Side-chain replacements in a minibinder against a ChrR-like cupin protein

The target was a ChrR-like cupin domain-containing protein from Actinomycetota.

Target sequence: MDIFKVHEENLEWVPADFPRAQMKVLYMDTRGGGQILLLHFDPYCDMPAHVHASSGEAAYVLEGELRQEGPEGEEVYPKGSFAFYPAGVDHGPYFTAEEGCTIISIFDGPLM

Starting minibinder: MRIRRRLSPTEDIKIYLIWAVNTAAAKGEITAEQMRSVLRGVVEAFREARGKETVDIDVEVDPESLEALEAIFDEAERLQ

Here is the predicted structure of the unmutated complex.
Amino acid sequence: MDIFKVHEENLEWVPADFPRAQMKVLYMDTRGGGQILLLHFDPYCDMPAHVHASSGEAAYVLEGELRQEGPEGEEVYPKGSFAFYPAGVDHGPYFTAEEGCTIISIFDGPLM
Amino acid sequence: MRIRRRLSPTEDIKIYLIWAVNTAAAKGEITAEQMRSVLRGVVEAFREARGKETVDIDVEVDPESLEALEAIFDEAERLQ
Repeated sequence: MDIFKVHEENLEWVPADFPRAQMKVLYMDTRGGGQILLLHFDPYCDMPAHVHASSGEAAYVLEGELRQEGPEGEEVYPKGSFAFYPAGVDHGPYFTAEEGCTIISIFDGPLM
Repeated sequence: MRIRRRLSPTEDIKIYLIWAVNTAAAKGEITAEQMRSVLRGVVEAFREARGKETVDIDVEVDPESLEALEAIFDEAERLQ
């Protein structure tokens, strides 16, 4: 197996499954070892809560801010914020404001 | 020319197709225009397949891209 290299600028954004969101696939391990995505959320994007039953997800904010309503008010996750979501753990909902947000998401197994 | 395939409508198959088609274009195996057309068709097909047992892919391809794109869809079939 060889080193896989790509520049994200040579990849095209495609629409995600919900409005105001796009994705690029940087890498996929076709043996079920996971995938690595860039996710871009336009300003004022709503991201519903979701869960990945078969994989953990590491998410890192590259640009902009991701926001969440919490019991004590709005929480803001700027560039440099990181979270790991174990398989089966519900996460979200999130949203963006005028800044939008770009994250890298690394999954350690199949999305289903 | 057209490629017609019936696949499992899983997120993993969608991610594979997006990755493989983008990668083929980045390597110069298909044109950027062909890539965009196929990616649009794939994304639309998966949207239409929400809640169904299969996704029906039907995309128009240039003759010179046929071999590369058929190999990608053949691999998707092997992965499901």

All structures and binding effects described here were computed, and none was measured.

(1) The first variant combined N22V in the binder's first helix with R36P in its second, and predicted affinity was far lower than for the starting design. Binder N22 had rested against target L11 and hydrogen-bonded to the backbone of target E12, while binder R36 had formed a salt bridge with that glutamate. The variant could not be placed reliably on the target. Neither new side chain can supply those polar interactions, and proline tends to break helices, so either replacement could have been responsible.

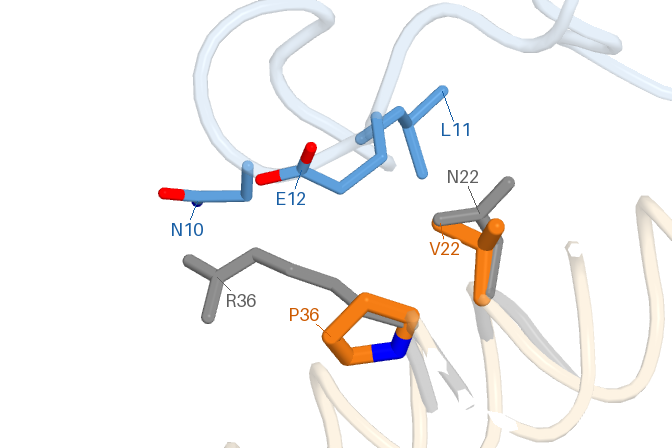
N22V and R36P, overlaid on the earlier design's pose, with old side chains in gray, new ones in orange and target N10, L11 and E12 in blue. In every panel, a dashed line is a polar contact in that particular model; a bond that most other predictions lack is treated as absent in the text.

(2) With N22G alone, the binder was predicted to bind far more weakly. The model gave no dependable complex. Glycine has no side chain to meet target L11 or reach the backbone of E12, and it makes helices more flexible; both effects may have contributed.

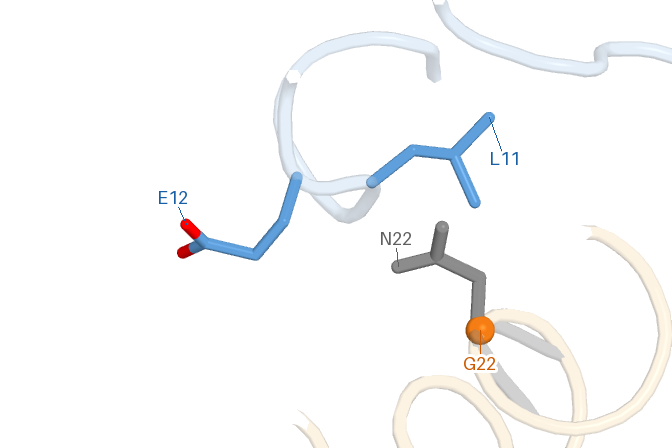
N22G superimposed on the earlier pose, beside target L11 and E12.

(3) The replacement I15P, in the first helix, lowered predicted affinity. Isoleucine had nestled among target M23, V25, M28, Q35 and L37, whereas proline touched only Q35. Uncovering this largely hydrophobic patch was the likely cost, perhaps along with strain in the helix.

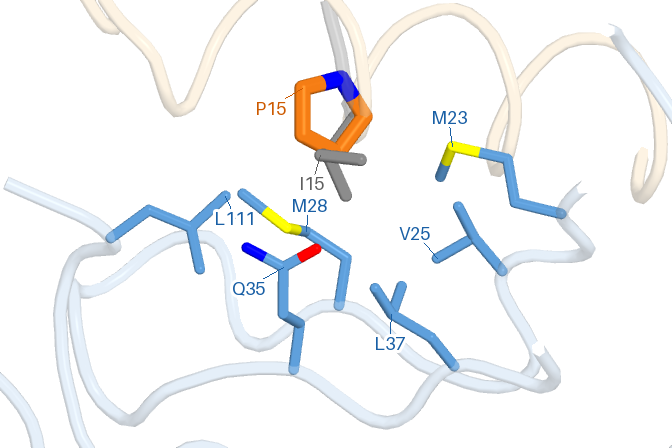
I15P with target M23, V25, M28, Q35, L37 and L111.

(4) Predicted affinity was far lower with D12F, near the start of the first helix. The aspartate had lain against target P110 and hydrogen-bonded to the backbone of L111. Phenylalanine cannot make that side-chain bond and may have been too bulky, although no trustworthy pose was available to show this.

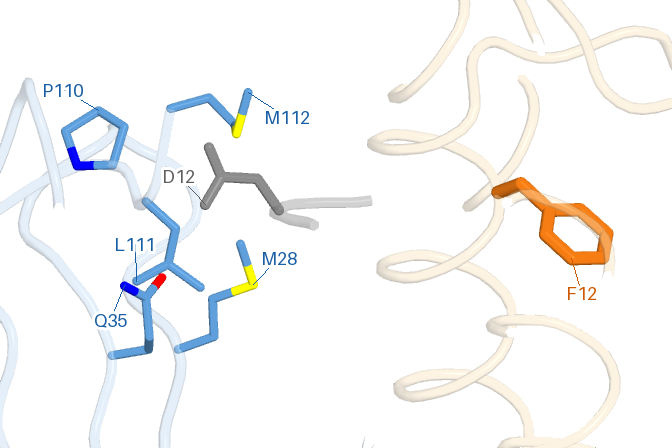
D12F laid onto the earlier pose, near target P110, L111 and M112.

(5) W19I, also in the first helix, was predicted to weaken binding greatly. The broad tryptophan ring had spanned target F4, V25, Y27 and M28, and without it the binder's placement became uncertain. Isoleucine is hydrophobic too, which suggested that this surface called for size and flatness as well.

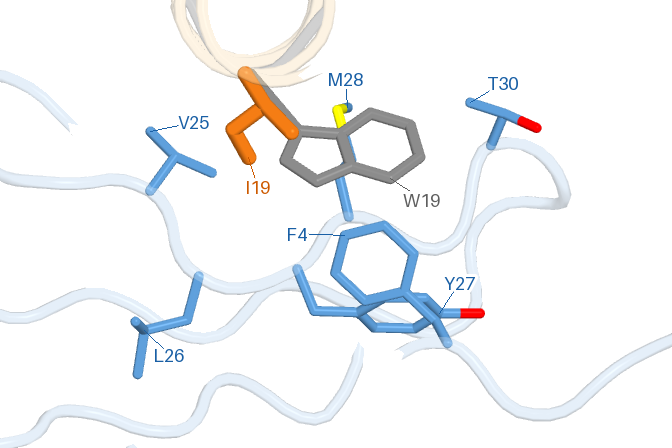
W19I overlaid on the earlier pose, with target F4, V25, Y27 and M28.

(6) A variant pairing R36M and R47M in the second helix had much lower predicted affinity. No reliable complex emerged. Methionine could not preserve the salt bridge from binder R36 to target E12, whereas binder R47 had only grazed target P15 and A16. The bridge was thus the more obvious loss, but neither replacement was tested alone.

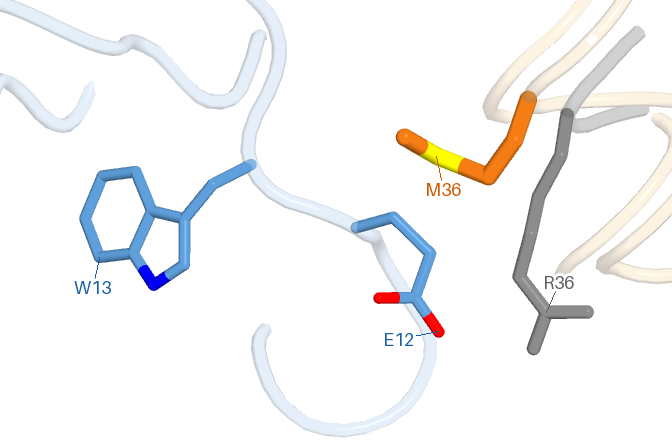
R36M beside target E12 and W13.

(7) T10N, in the loop before the first helix, raised predicted affinity. Threonine had scarcely reached target M112, and asparagine settled against it. Binder E11 also gained contact with M112, binder D12 hydrogen-bonded to its backbone, and binder V43 met target V14. A closer fit around the end of the target chain probably helped. This variant displaced the starting design as the running best.

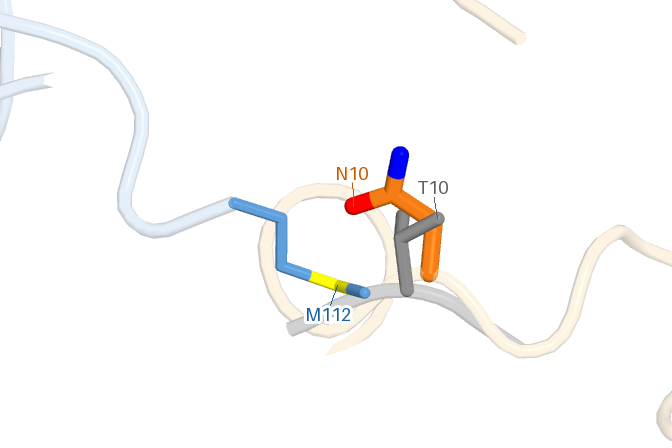
T10N next to target M112.

(8) Adding E11P at the start of the first helix left predicted affinity essentially unchanged. Proline kept the contact with target M112 and removed a negative charge from beside target D17, though that relief brought no evident net gain. A helix usually accommodates proline in its first turn, which may explain the contrast with I15P. The running best stayed as it was.

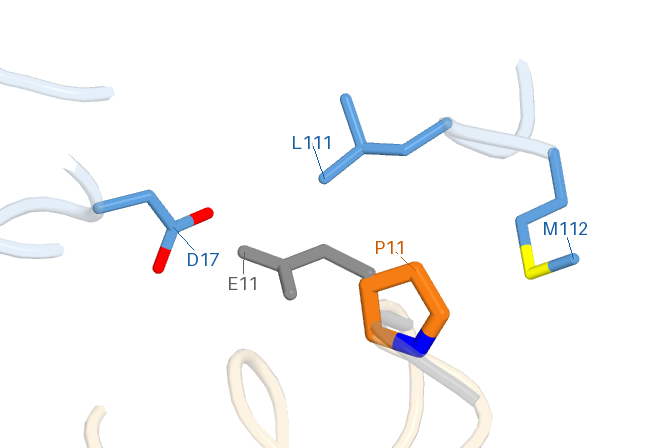
E11P with target D17, L111 and M112.

(9) The D56E variant was predicted to bind about as tightly as the running best. Neither residue, in the binder's second strand, made a lasting contact with the target, and the charge was conserved. The replacement was not kept.

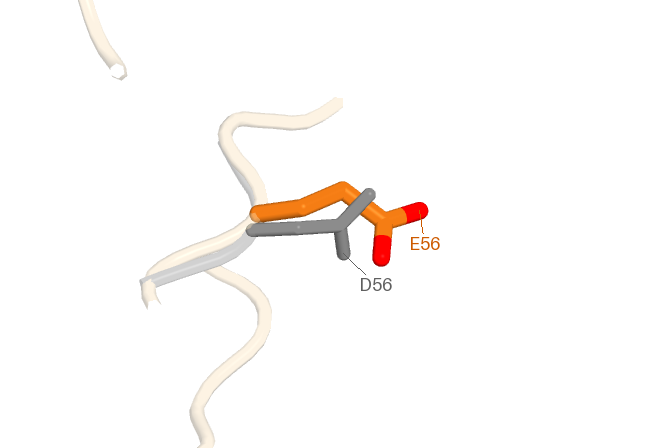
D56E, with no target residue near enough to be drawn.

(10) E11P was tried again, together with M35A in the second helix, and predicted affinity was higher. Proline again touched target M112 without placing a like charge near D17, while alanine gave up the methionine's contact with target E12. Target M23 traded binder I15 for I18, and binder A26 reached target N10. Since E11P alone had made little difference, the gain probably came from M35A or from the pairing, perhaps by letting the helices settle differently. Both replacements joined T10N in the running best.

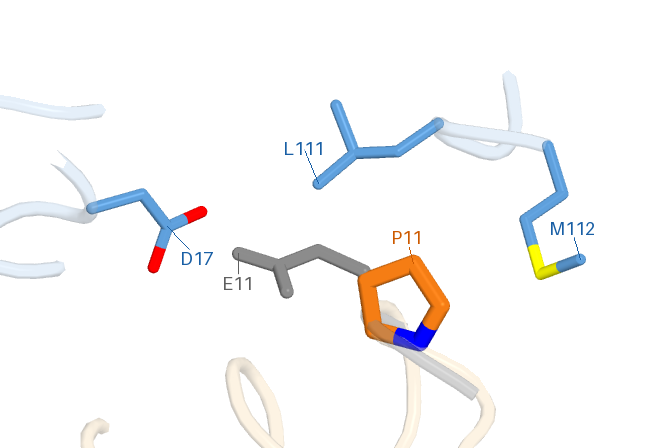
E11P in the paired variant, near target D17, L111 and M112.

(11) Together, D12V in the first helix and V43I in the second gave lower predicted affinity. Valine at position 12 touched target M28, but the contacts with P110 and L111 and the backbone hydrogen bond were gone. Isoleucine at position 43 retained target V14 and lost P15, and binder P11 parted from target M112. A looser hold on the target's tail would fit the D12F result, although V43I may have shared the blame. Neither was carried forward.

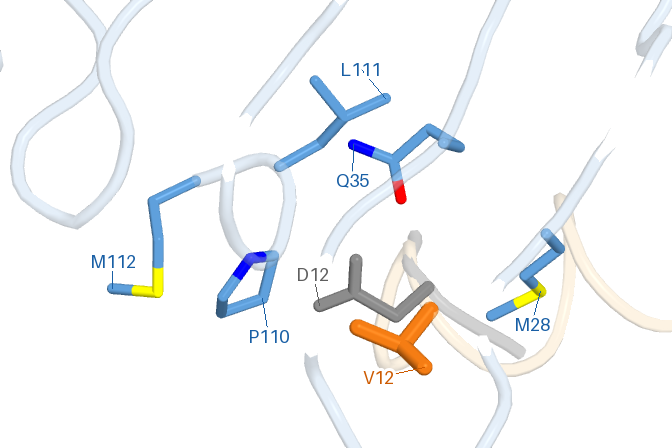
D12V among target M28, Q35, P110, L111 and M112.

(12) With A25K, late in the first helix, the binder was predicted to bind more tightly. Alanine had made no consistent contact. The longer lysine lay along target N10, hydrogen-bonded to its backbone and formed a salt bridge with target E12, which binder L39 now touched as well. A further positive charge seemed well suited to this acidic spot, and A25K entered the running best.

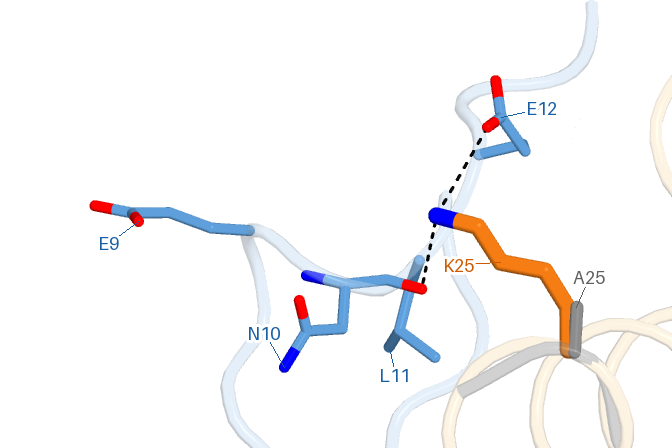
A25K with target E9, N10, L11 and E12.

(13) I15Y made little difference to predicted affinity. Tyrosine retained target V25, L37 and L111, gained M23, and lost M28 and Q35. Elsewhere, binder R47 lost a hydrogen bond to the backbone of target A16. Unlike proline, tyrosine apparently covered enough of the hydrophobic patch to compensate. The running best kept isoleucine.

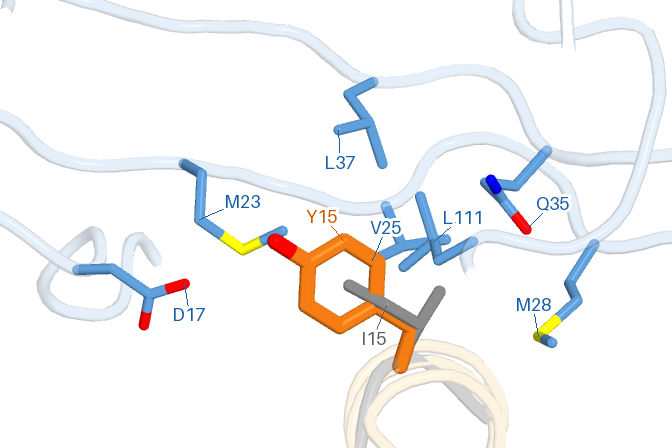
I15Y among target M23, V25, M28, Q35, L37 and L111.

(14) Predicted affinity held roughly steady with N10D in the binder's loop. Aspartate only brushed target M112, as threonine had, yet it matched asparagine, so this contact alone could not explain the earlier benefit of T10N. Asparagine was retained.

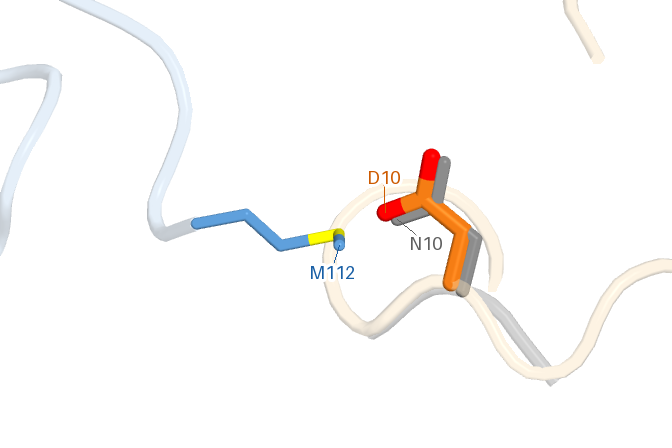
Binder N10D beside target M112.

(15) W19I was repeated on the running best, and predicted affinity fell steeply. Here tryptophan had hydrogen-bonded to the backbone of target L26 besides covering F4, V25, Y27 and M28. With isoleucine, the model again found no convincing arrangement. The gains elsewhere evidently could not stand in for the ring, and W19 stayed.

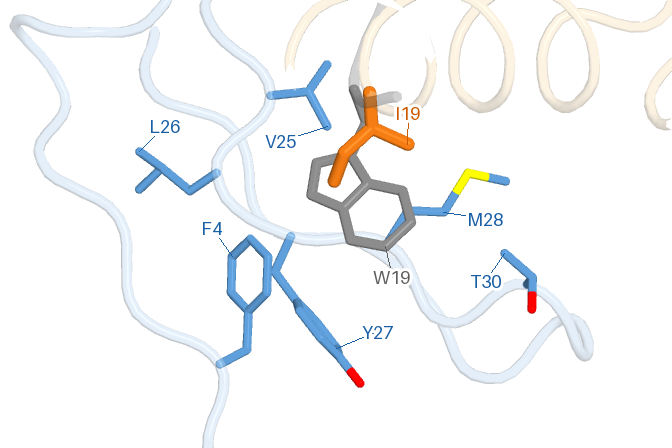
W19I with target F4, V25, L26, Y27, M28 and T30.

(16) The N22Y variant was predicted to bind far more weakly and was set aside. Tyrosine kept the contacts with target L11 and E12, including the backbone hydrogen bond, so the local contacts did not explain the drop. Farther away, binder I18 lost target V14 and M23, binder I15 exchanged target L111 for M23, and binder D12 gained a bond to the backbone of target M112. The larger ring may have nudged the helix into a poorer fit.

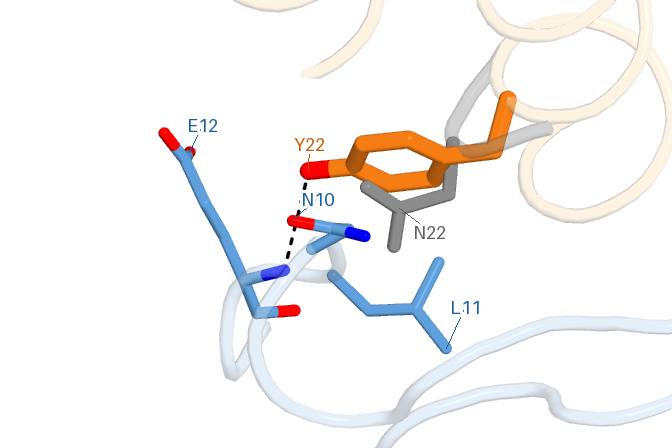
N22Y near target N10, L11 and E12.

The best design overall was variant 12, which carried T10N, E11P, A25K and M35A. Its predicted affinity was far higher than that of the starting design, and its interface was modelled with confidence.

Final sequence: MRIRRRLSPNPDIKIYLIWAVNTAKAKGEITAEQARSVLRGVVEAFREARGKETVDIDVEVDPESLEALEAIFDEAERLQ

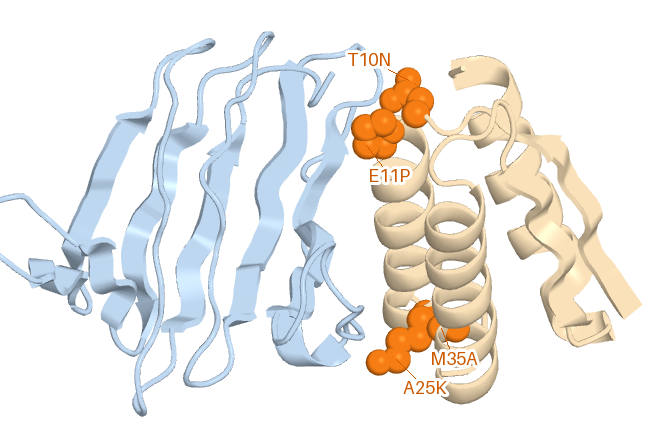
The whole final complex, with the target in pale blue, the binder in pale orange and the side chains changed by T10N, E11P, A25K and M35A as orange spheres.

Against this target, the predictions favored a first helix that laid large hydrophobic side chains over the surface around target V25 and M28. Binder I15, Y16, I18 and W19 formed that core. Position 19 strongly preferred tryptophan to isoleucine, while position 15 accepted isoleucine or tyrosine. On either side, the predictions favored compact polar residues bonded to the target's backbone: binder D12 to target L111, and binder N22 to target E12. They also favored positive charge around target E12, supplied by binder K25 and R36, with binder L39 and V43 covering target V14 nearby.

At the edges, asparagine or aspartate suited binder position 10, and P11 with A35 was favorable as a pair. The predictions argued against proline at binder position 15, phenylalanine at 12, and either glycine or tyrosine at 22. They also cautioned against valine at 12 or 22 and against giving up R36, though that evidence came only from paired replacements.